Antibody Fv variants against a phytoplasma S1 motif domain

An arginine flanked by hydrophobic residues marks the binding site on the S1 motif domain of polyribonucleotide nucleotidyltransferase from Aster yellows witches'-broom phytoplasma. Nothing here has been measured: every structure and outcome is computed.

Target sequence: GTCYQASILRFLSDKQGKMIGAVAQVCPGIEGLIHVNKMKFQKITDVLKIGETVLVKCTKINERGRIDFLLLPKK

Starting Fv: VH: QVQLVQSGAEVKKPGASVKVSCKGSGYTFTNVLMHWVRQAPGQRLEWIGEILVKNGDTKYNQKFKGRVTLTVDISASTAYMELSSLRSEDTAVYYCARIENLDHFDIWGQGTLVTVSS VL: DVVMTQSPLSLPVTPGEPASISCRSSQSLDDEDFDPLLNWYLQKPGQSPQLLIYGGSNRFSGVPDRFSGSGSGTDFTLKISRVEAEDVGVYYCMQALHSPRTFGQGTKVEIK

Predicted starting complex, target first:
Amino acid sequence: GTCYQASILRFLSDKQGKMIGAVAQVCPGIEGLIHVNKMKFQKITDVLKIGETVLVKCTKINERGRIDFLLLPKK
Amino acid sequence: QVQLVQSGAEVKKPGASVKVSCKGSGYTFTNVLMHWVRQAPGQRLEWIGEILVKNGDTKYNQKFKGRVTLTVDISASTAYMELSSLRSEDTAVYYCARIENLDHFDIWGQGTLVTVSS
Amino acid sequence: DVVMTQSPLSLPVTPGEPASISCRSSQSLDDEDFDPLLNWYLQKPGQSPQLLIYGGSNRFSGVPDRFSGSGSGTDFTLKISRVEAEDVGVYYCMQALHSPRTFGQGTKVEIK
Repeated sequence: GTCYQASILRFLSDKQGKMIGAVAQVCPGIEGLIHVNKMKFQKITDVLKIGETVLVKCTKINERGRIDFLLLPKK
Repeated sequence: QVQLVQSGAEVKKPGASVKVSCKGSGYTFTNVLMHWVRQAPGQRLEWIGEILVKNGDTKYNQKFKGRVTLTVDISASTAYMELSSLRSEDTAVYYCARIENLDHFDIWGQGTLVTVSS
Repeated sequence: DVVMTQSPLSLPVTPGEPASISCRSSQSLDDEDFDPLLNWYLQKPGQSPQLLIYGGSNRFSGVPDRFSGSGSGTDFTLKISRVEAEDVGVYYCMQALHSPRTFGQGTKVEIK
């Protein structure tokens, strides 16, 4: 349930070549992935830019240690 | 025209430091990750580190053990890589390269040859 | 560090013939949702590297369709369907999933 501030570092494509994910950093060395399918109706680049600070919530850590984030609305 | 223009070649002695500049133009300088990569003669490319231009956050290849410092001067649209305690094996061409969107280096600087010799 | 191994290291080709370059990683580059973070770069003589393929199989803007990438897991391939004189240079694969980012040894493609 804890929210974190994170900076957008770069974007990832899906298997169809669309841009559908953003890598975000809470602090150097702690990164996670914002998955676009949680954002519904917008291209991720219409909402996020590299260097932008966002609020995120950790939803999952996979077996390789990849952190998944949910993008939260701005206050 | 989007481009990255690097400073000129440098000749240094072992133990010295070098600071290479990389000036970006034709794009929004703050919305990128700037990466640094080097290539010693006849060797593979080697990733040095990255800097998030907007806030200065860095990530380094641990191989360089604190000898490298990446910085930016946003007002000059310029990124810098400083490598200290130079050794002969640091002789290489040093490149800056950006990530502007997807995780790939779409634009590279022209390279800066750094020669370390006694 | 993830070790990237390219084969062959030297590839003399006849113009108009196909070429194939293998890249093997010491760890999987697969992701459940996203393209593998495996990119191909070409460094032509005297030039900086240029991006050819990203995400294992996606051609970067302006790259001719004679270039194609494929593969998954630890095994990736770059193919040139008909080599042209302008294709000479050293081809590198790079993985971006694991820190630090690492490159293969390079494959020198040259006209014989």

The prefixes H: and L: mark the binder's heavy and light chains, each numbered sequentially, and unprefixed residues belong to the target. At the start, CDR-H3 makes backbone hydrogen bonds with F11, while H:D103 forms a salt bridge with that arginine, R10. CDR-H1 and CDR-H2 cover L9, and CDR-L1 reaches from L12 to R66.

1. Where N to I at position H:55 and F to L at L:34 are made, predicted affinity climbs. H:55 stays peripheral, near S7. The phenylalanine spans L12, S13, I20, G21, L33 and H35 and has a backbone hydrogen bond to K15, whereas leucine keeps only L12 and I20. L:D33 loses H35, but L:D31 settles against R66, and L:E32 gains a hydrogen bond to N62 and a salt bridge with R66. A smaller side chain may let this acidic loop sit better, though neither replacement is isolated. Both carry forward.

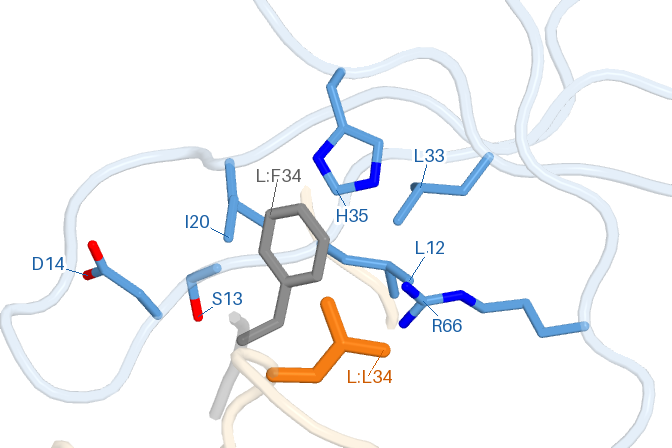
F to L at L:34, with the old side chain gray, the new one orange, and target residues including L12, I20, L33 and H35 blue. Each close-up shows one of several predicted models, with close polar atoms joined by dashes; only those that persist from model to model count as bonds in the text.

2. Predicted binding under L to Y at H:33, I to L at H:55, D to I at H:57 and D to S at L:30 is severely impaired. In the running best, H:L33 rests on L9 and H:D57 hydrogen-bonds to Q25, while the other two are marginal. The mutant cannot be placed reliably, so crowding by tyrosine is only a possibility.

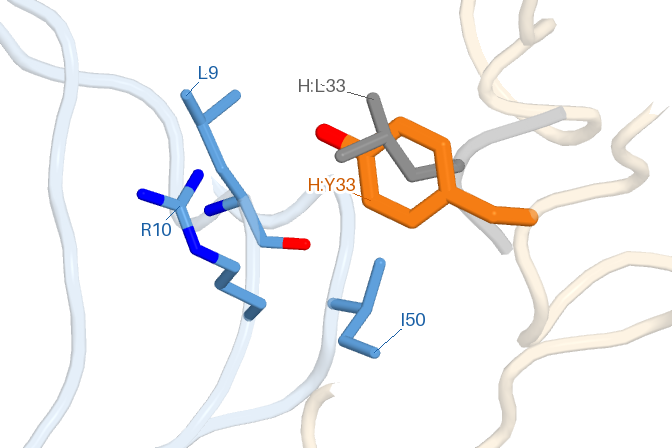
L to Y at H:33, beside L9, R10 and I50.

3. Judged against the running best, the mutant with N to H at L:58 and R to D at L:101 has a far looser predicted hold. Beforehand, L:N58 skims S13, K15 and G17, and L:R101 lies close to the like-charged R10. Reversing that charge looks attractive on paper, but no dependable complex emerges to explain the loss.

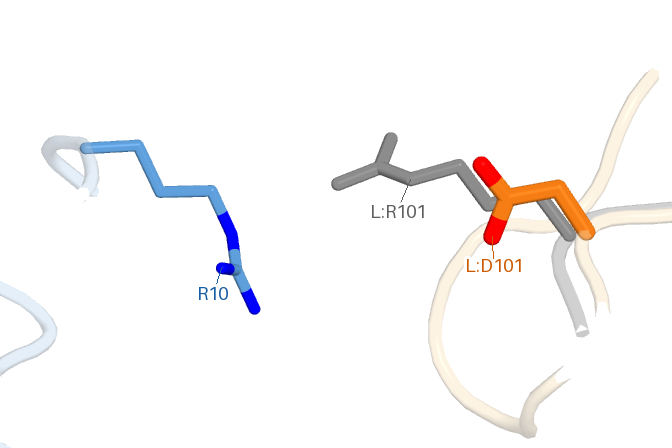
R to D at L:101 near R10, with the mutant laid onto the earlier design's pose.

4. With L to F at H:102 and D to S at L:30, the binder is predicted to bind much less tightly. H:L102 fits against F11, L12, S13 and M19, while L:D30 only grazes R64. A rigid ring may not fit the leucine's space, but the mutant's placement is uncertain and either replacement could be responsible.

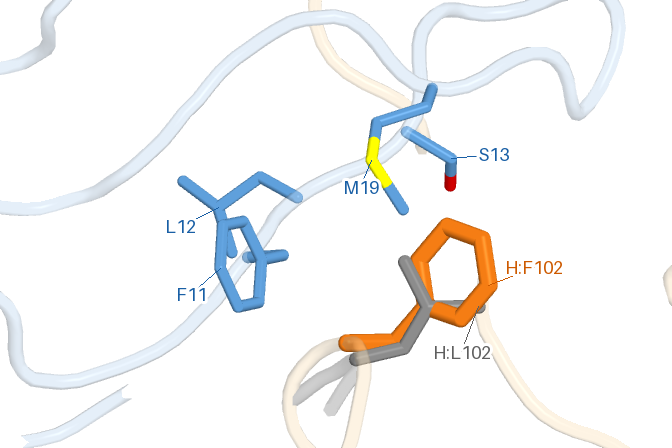
L to F at H:102, among F11, L12, S13 and M19.

5. It would seem that L to V at H:33, N to L at H:101, and D to L at both L:30 and L:33 leave predicted affinity far lower. The original heavy-chain residues touch L9 and the F11 backbone, and the aspartates make only glancing contact. Shorter reach toward L9 or a less acidic CDR-L1 might matter, but there is no trustworthy pose to check.

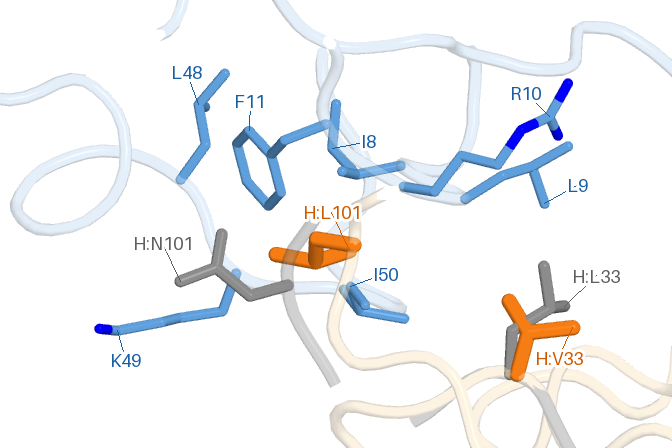
N to L at H:101 and L to V at H:33, laid onto the earlier design's pose near L9, R10, F11 and I50.

6. Binding is computed for L to I at L:34, which helps. Leucine contacts L12 and I20, and isoleucine keeps just L12. L:E32 moves its salt bridge from R66 to K60 and adds a backbone hydrogen bond to R66, while H:D57 loses Q25. Since the two side chains are the same size, branching nearer the backbone probably suits the loop. This becomes the running best.

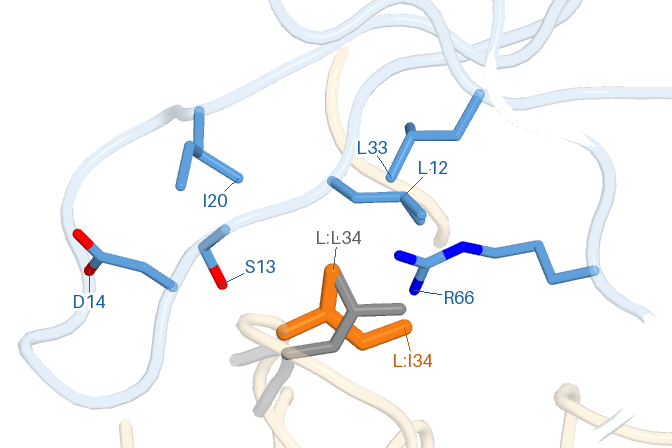
L to I at L:34, with L12, I20, L33 and R66.

7. Where L to Y at H:33 and D to S at L:33 are made, predicted affinity falls steeply. In the running best, H:L33 lies against L9 and R10, and L:D33 against H35. The new contacts cannot be established. Tyrosine also features in mutant 2, which suggests, without proving, that it is too bulky here.

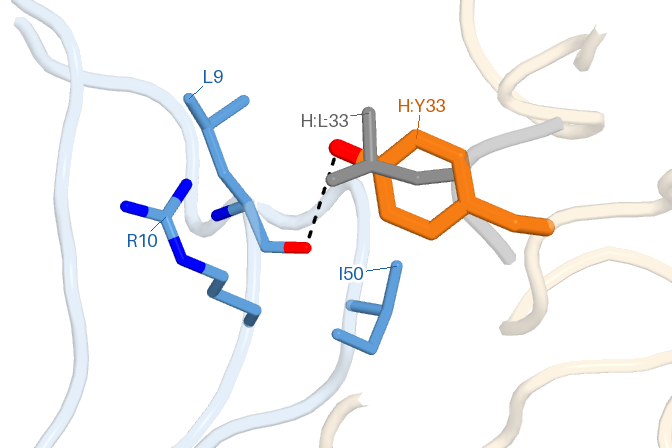
L to Y at H:33, with L9, R10 and I50.

8. Predicted binding under N to R at H:31, I to N at H:55, N to G at H:101 and D to A at L:35 is improved. The longer arginine turns a glancing contact with K49 into packing, and the restored H:N55 hydrogen-bonds to S7. H:G101 and L:A35 keep their backbone bonds to F11 and S13, although alanine gives up the aspartate's other contacts with S13 and D14. L:E32 shifts from K60 toward K15 and N62 and regains its R66 salt bridge, while H:L33 loses R10. Small residues seem sufficient where the backbone does the bonding, but the credit cannot be divided. All four carry forward.

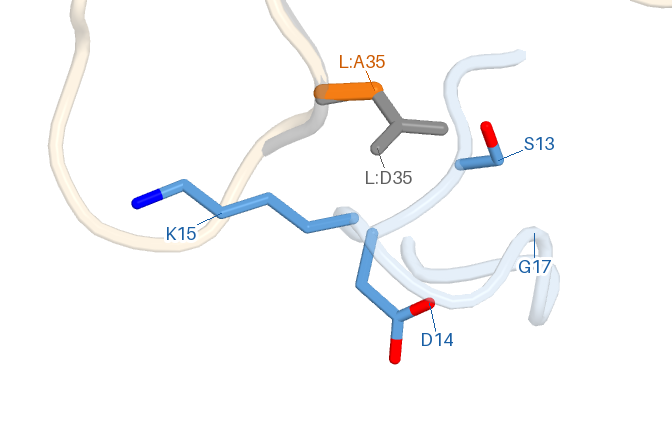
D to A at L:35, beside S13, D14, K15 and G17.

9. Against the new running best, N to S at H:55 gives a predicted hold that is neither firmer nor looser. The shorter serine loses the S7 hydrogen bond and finds no lasting substitute, so that bond appears to be worth little. Asparagine stays.

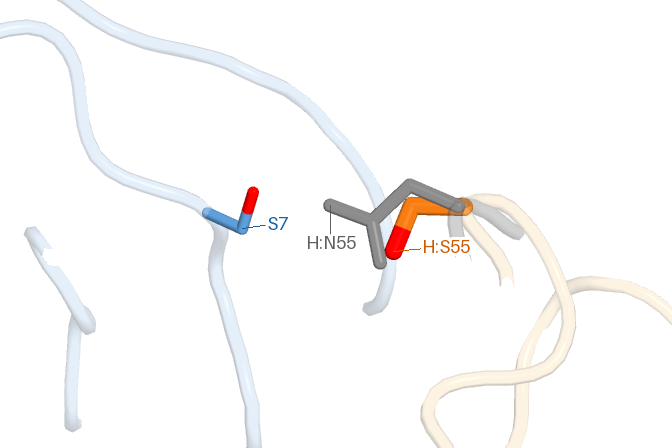
N to S at H:55, near S7.

10. With V to E at H:32, the binder is expected to bind less tightly. Both residues merely brush I50, but H:I99 loses its packing against R10. Valine may support the neighbouring loops in a way that a longer, charged side chain cannot.

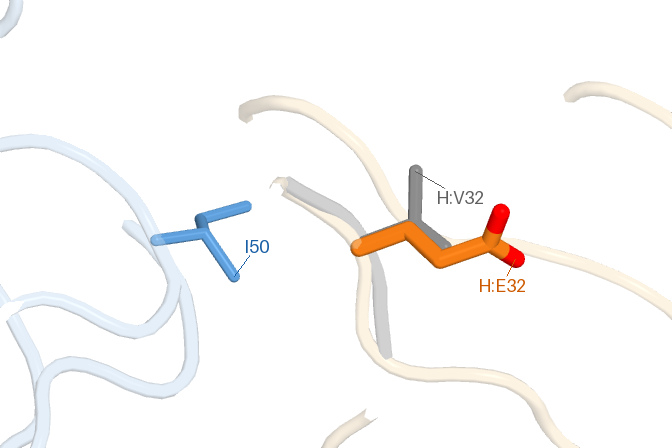
V to E at H:32, near I50.

11. D to K at L:33 seems to leave predicted affinity about where it was. Aspartate lies against I20, whereas lysine only skirts it and S13 through K15. Added packing of H:L33 on R10, L:I34 on I20 and L:A35 on D14 may compensate. The negative charge looks dispensable here, though the replacement is not adopted.

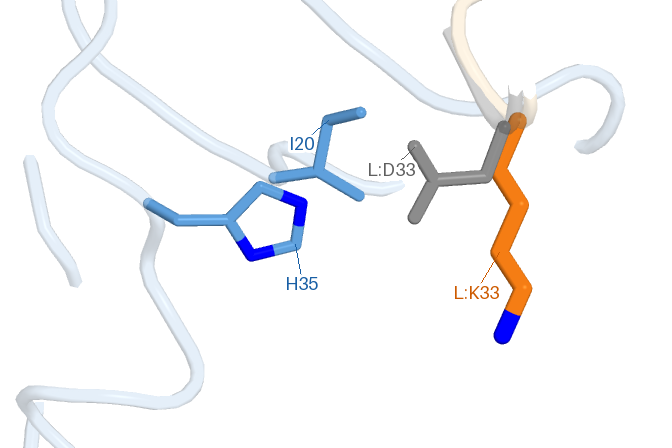
D to K at L:33, with I20 and H35.

12. Binding is computed for L to N at H:33, D to S at H:103, L to V at L:97 and R to L at L:101, which together hurt it badly. H:33 trades packing on L9 for a hydrogen bond to its backbone. H:S103 hydrogen-bonds to R10 and F11 but cannot form the R10 salt bridge. L:97 comes off R64, L:D31 loses its R64 salt bridge, and L:L101 removes a like charge near R10 without making a stable contact. The new hydrogen bonds apparently do not repay the lost packing and charge pairs.

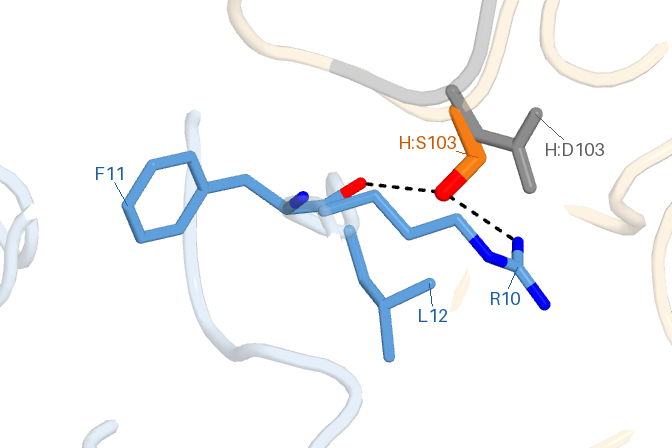
D to S at H:103, beside R10, F11 and L12.

13. Where L to I at H:102 is made, predicted affinity is essentially preserved. Of leucine's contacts with F11, L12, S13 and M19, isoleucine retains only M19. The wider footprint therefore seems unnecessary for an aliphatic residue of this size. Leucine stays.

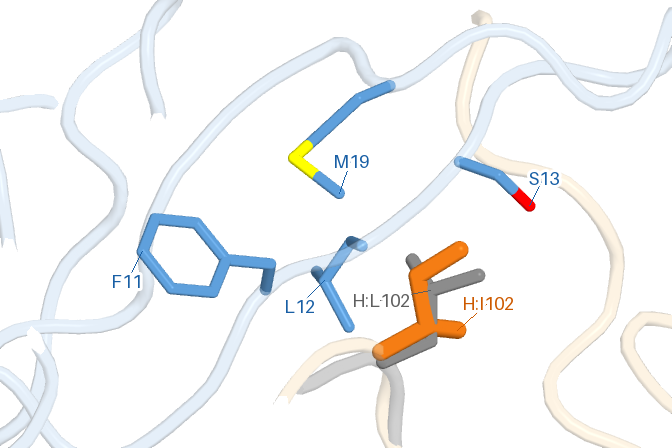
L to I at H:102, among F11, L12, S13 and M19.

14. Modelled binding under R to K at H:31, E to R at H:50, D to T at H:103 and D to L at L:33 is greatly impaired. Beforehand, H:R31 meets K49, H:E50 sits near the like-charged E31, H:D103 pairs with R10, and L:D33 touches I20. The mutant has no convincing bound arrangement. As in mutant 12, removing the acid opposite R10 is a plausible but unisolated cause.

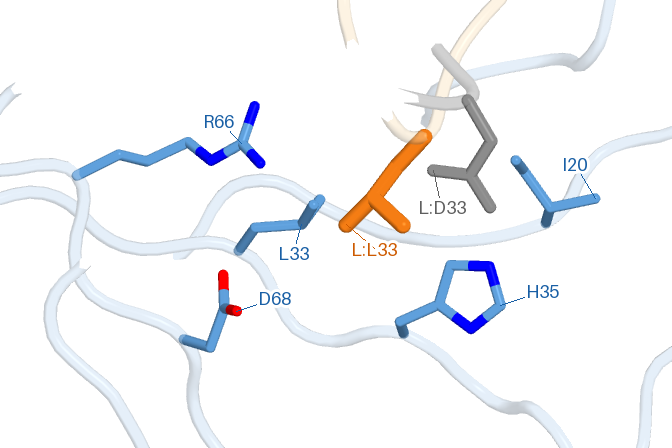
D to L at L:33, with I20, L33, H35, R66 and D68.

15. Judged against the running best, D to E at L:31 leaves the predicted hold much the same. Both acids hydrogen-bond to N62 and form salt bridges with R64 and R66, although glutamate loses packing on R64 and neighbouring L:E32 turns from N62 and K15 toward K60. Charge seems to matter more than length. Aspartate stays.

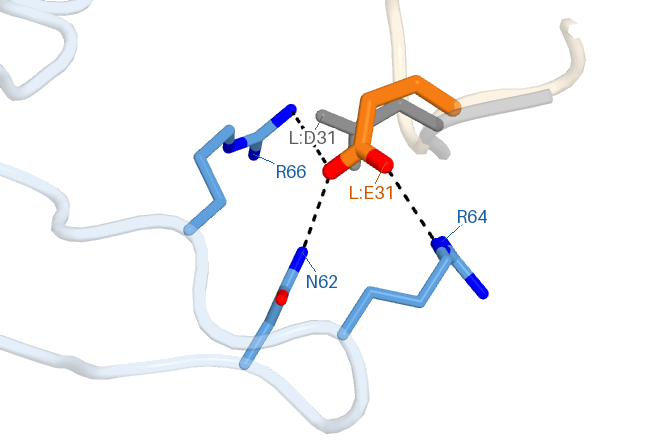
D to E at L:31, facing N62, R64 and R66.

16. With T to W at H:58, the binder is predicted to bind about as tightly. Either residue scarcely reaches P28, though H:D57 now leans on it. The large ring probably lies too far out to add useful contact, and it is not kept.

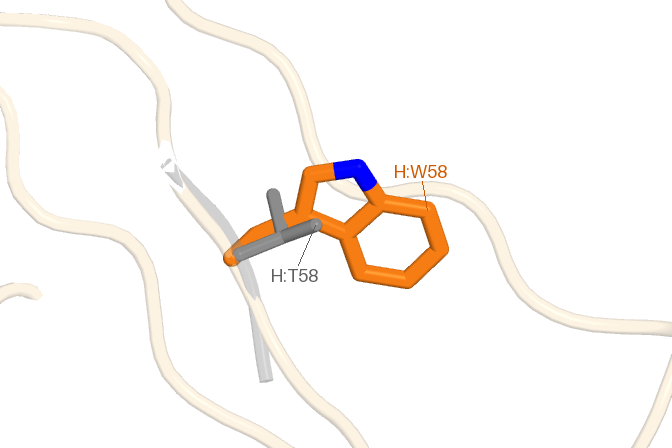
T to W at H:58, with no target residue close enough to be drawn.

17. It would seem that V to Y at H:32 leaves predicted affinity far lower. Contact with I50 remains faint, but H:R31 loses K49, H:I99 loses R10 and H:L102 loses S13. A new salt bridge between L:E32 and K60 does not make up the difference. Together with mutant 10, this suggests that a larger residue here displaces CDR-H1 and CDR-H3.

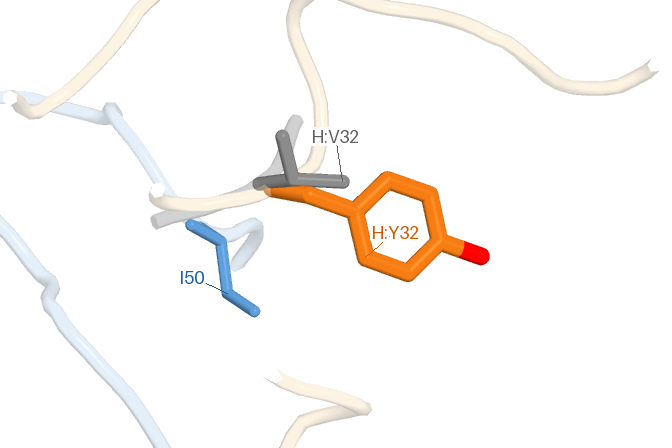
V to Y at H:32, near I50.

18. Binding is computed for R to E at H:31, which neither helps nor hurts appreciably. Both side chains lie against K49, and the opposite charge brings no salt bridge. The contact appears to depend on reach more than charge. Arginine stays.

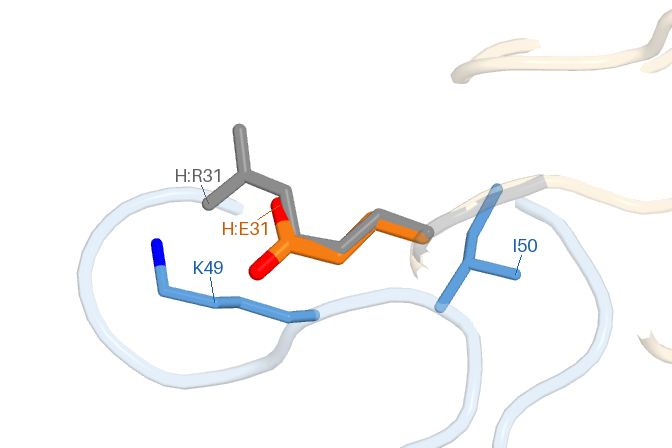
R to E at H:31, beside K49 and I50.

The best design overall is mutant 8, which has a confidently modelled interface and is predicted to bind far better than the start. It differs from the start by N to R at H:31, N to G at H:101, F to I at L:34 and D to A at L:35.

Final Fv: VH: QVQLVQSGAEVKKPGASVKVSCKGSGYTFTRVLMHWVRQAPGQRLEWIGEILVKNGDTKYNQKFKGRVTLTVDISASTAYMELSSLRSEDTAVYYCARIEGLDHFDIWGQGTLVTVSS VL: DVVMTQSPLSLPVTPGEPASISCRSSQSLDDEDIAPLLNWYLQKPGQSPQLLIYGGSNRFSGVPDRFSGSGSGTDFTLKISRVEAEDVGVYYCMQALHSPRTFGQGTKVEIK

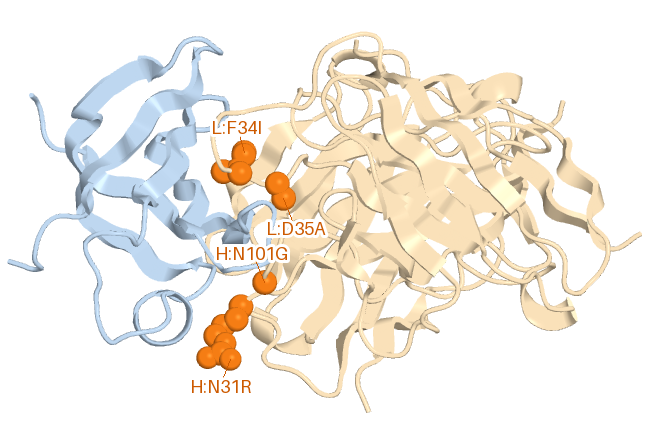
The whole final complex, with the target pale blue, the binder pale orange, and side chains that differ from the start as orange spheres.

The predictions favor a binder that follows the target strand from L9 to S13. H:L33 and H:L52 cover L9, H:I99 and the acidic H:D103 hold R10, and leucine or isoleucine at H:102 meets M19. Small residues suffice for the backbone bonds at H:101 and L:35. At L:34, beside L12, isoleucine is preferred, and either acid at L:31 can engage R64 and R66, with L:E32 alongside. Positions H:31, H:55, H:58 and L:33 tolerate the single replacements tried.

The clearest thing to avoid is a larger residue in place of H:V32, despite its slight contact with the target. Every mutant that alters H:L33, H:D103, L:D30 or L:R101, or puts a ring at H:102, is also predicted to bind much worse. Those replacements appear only in combination, so they warrant caution without individual blame.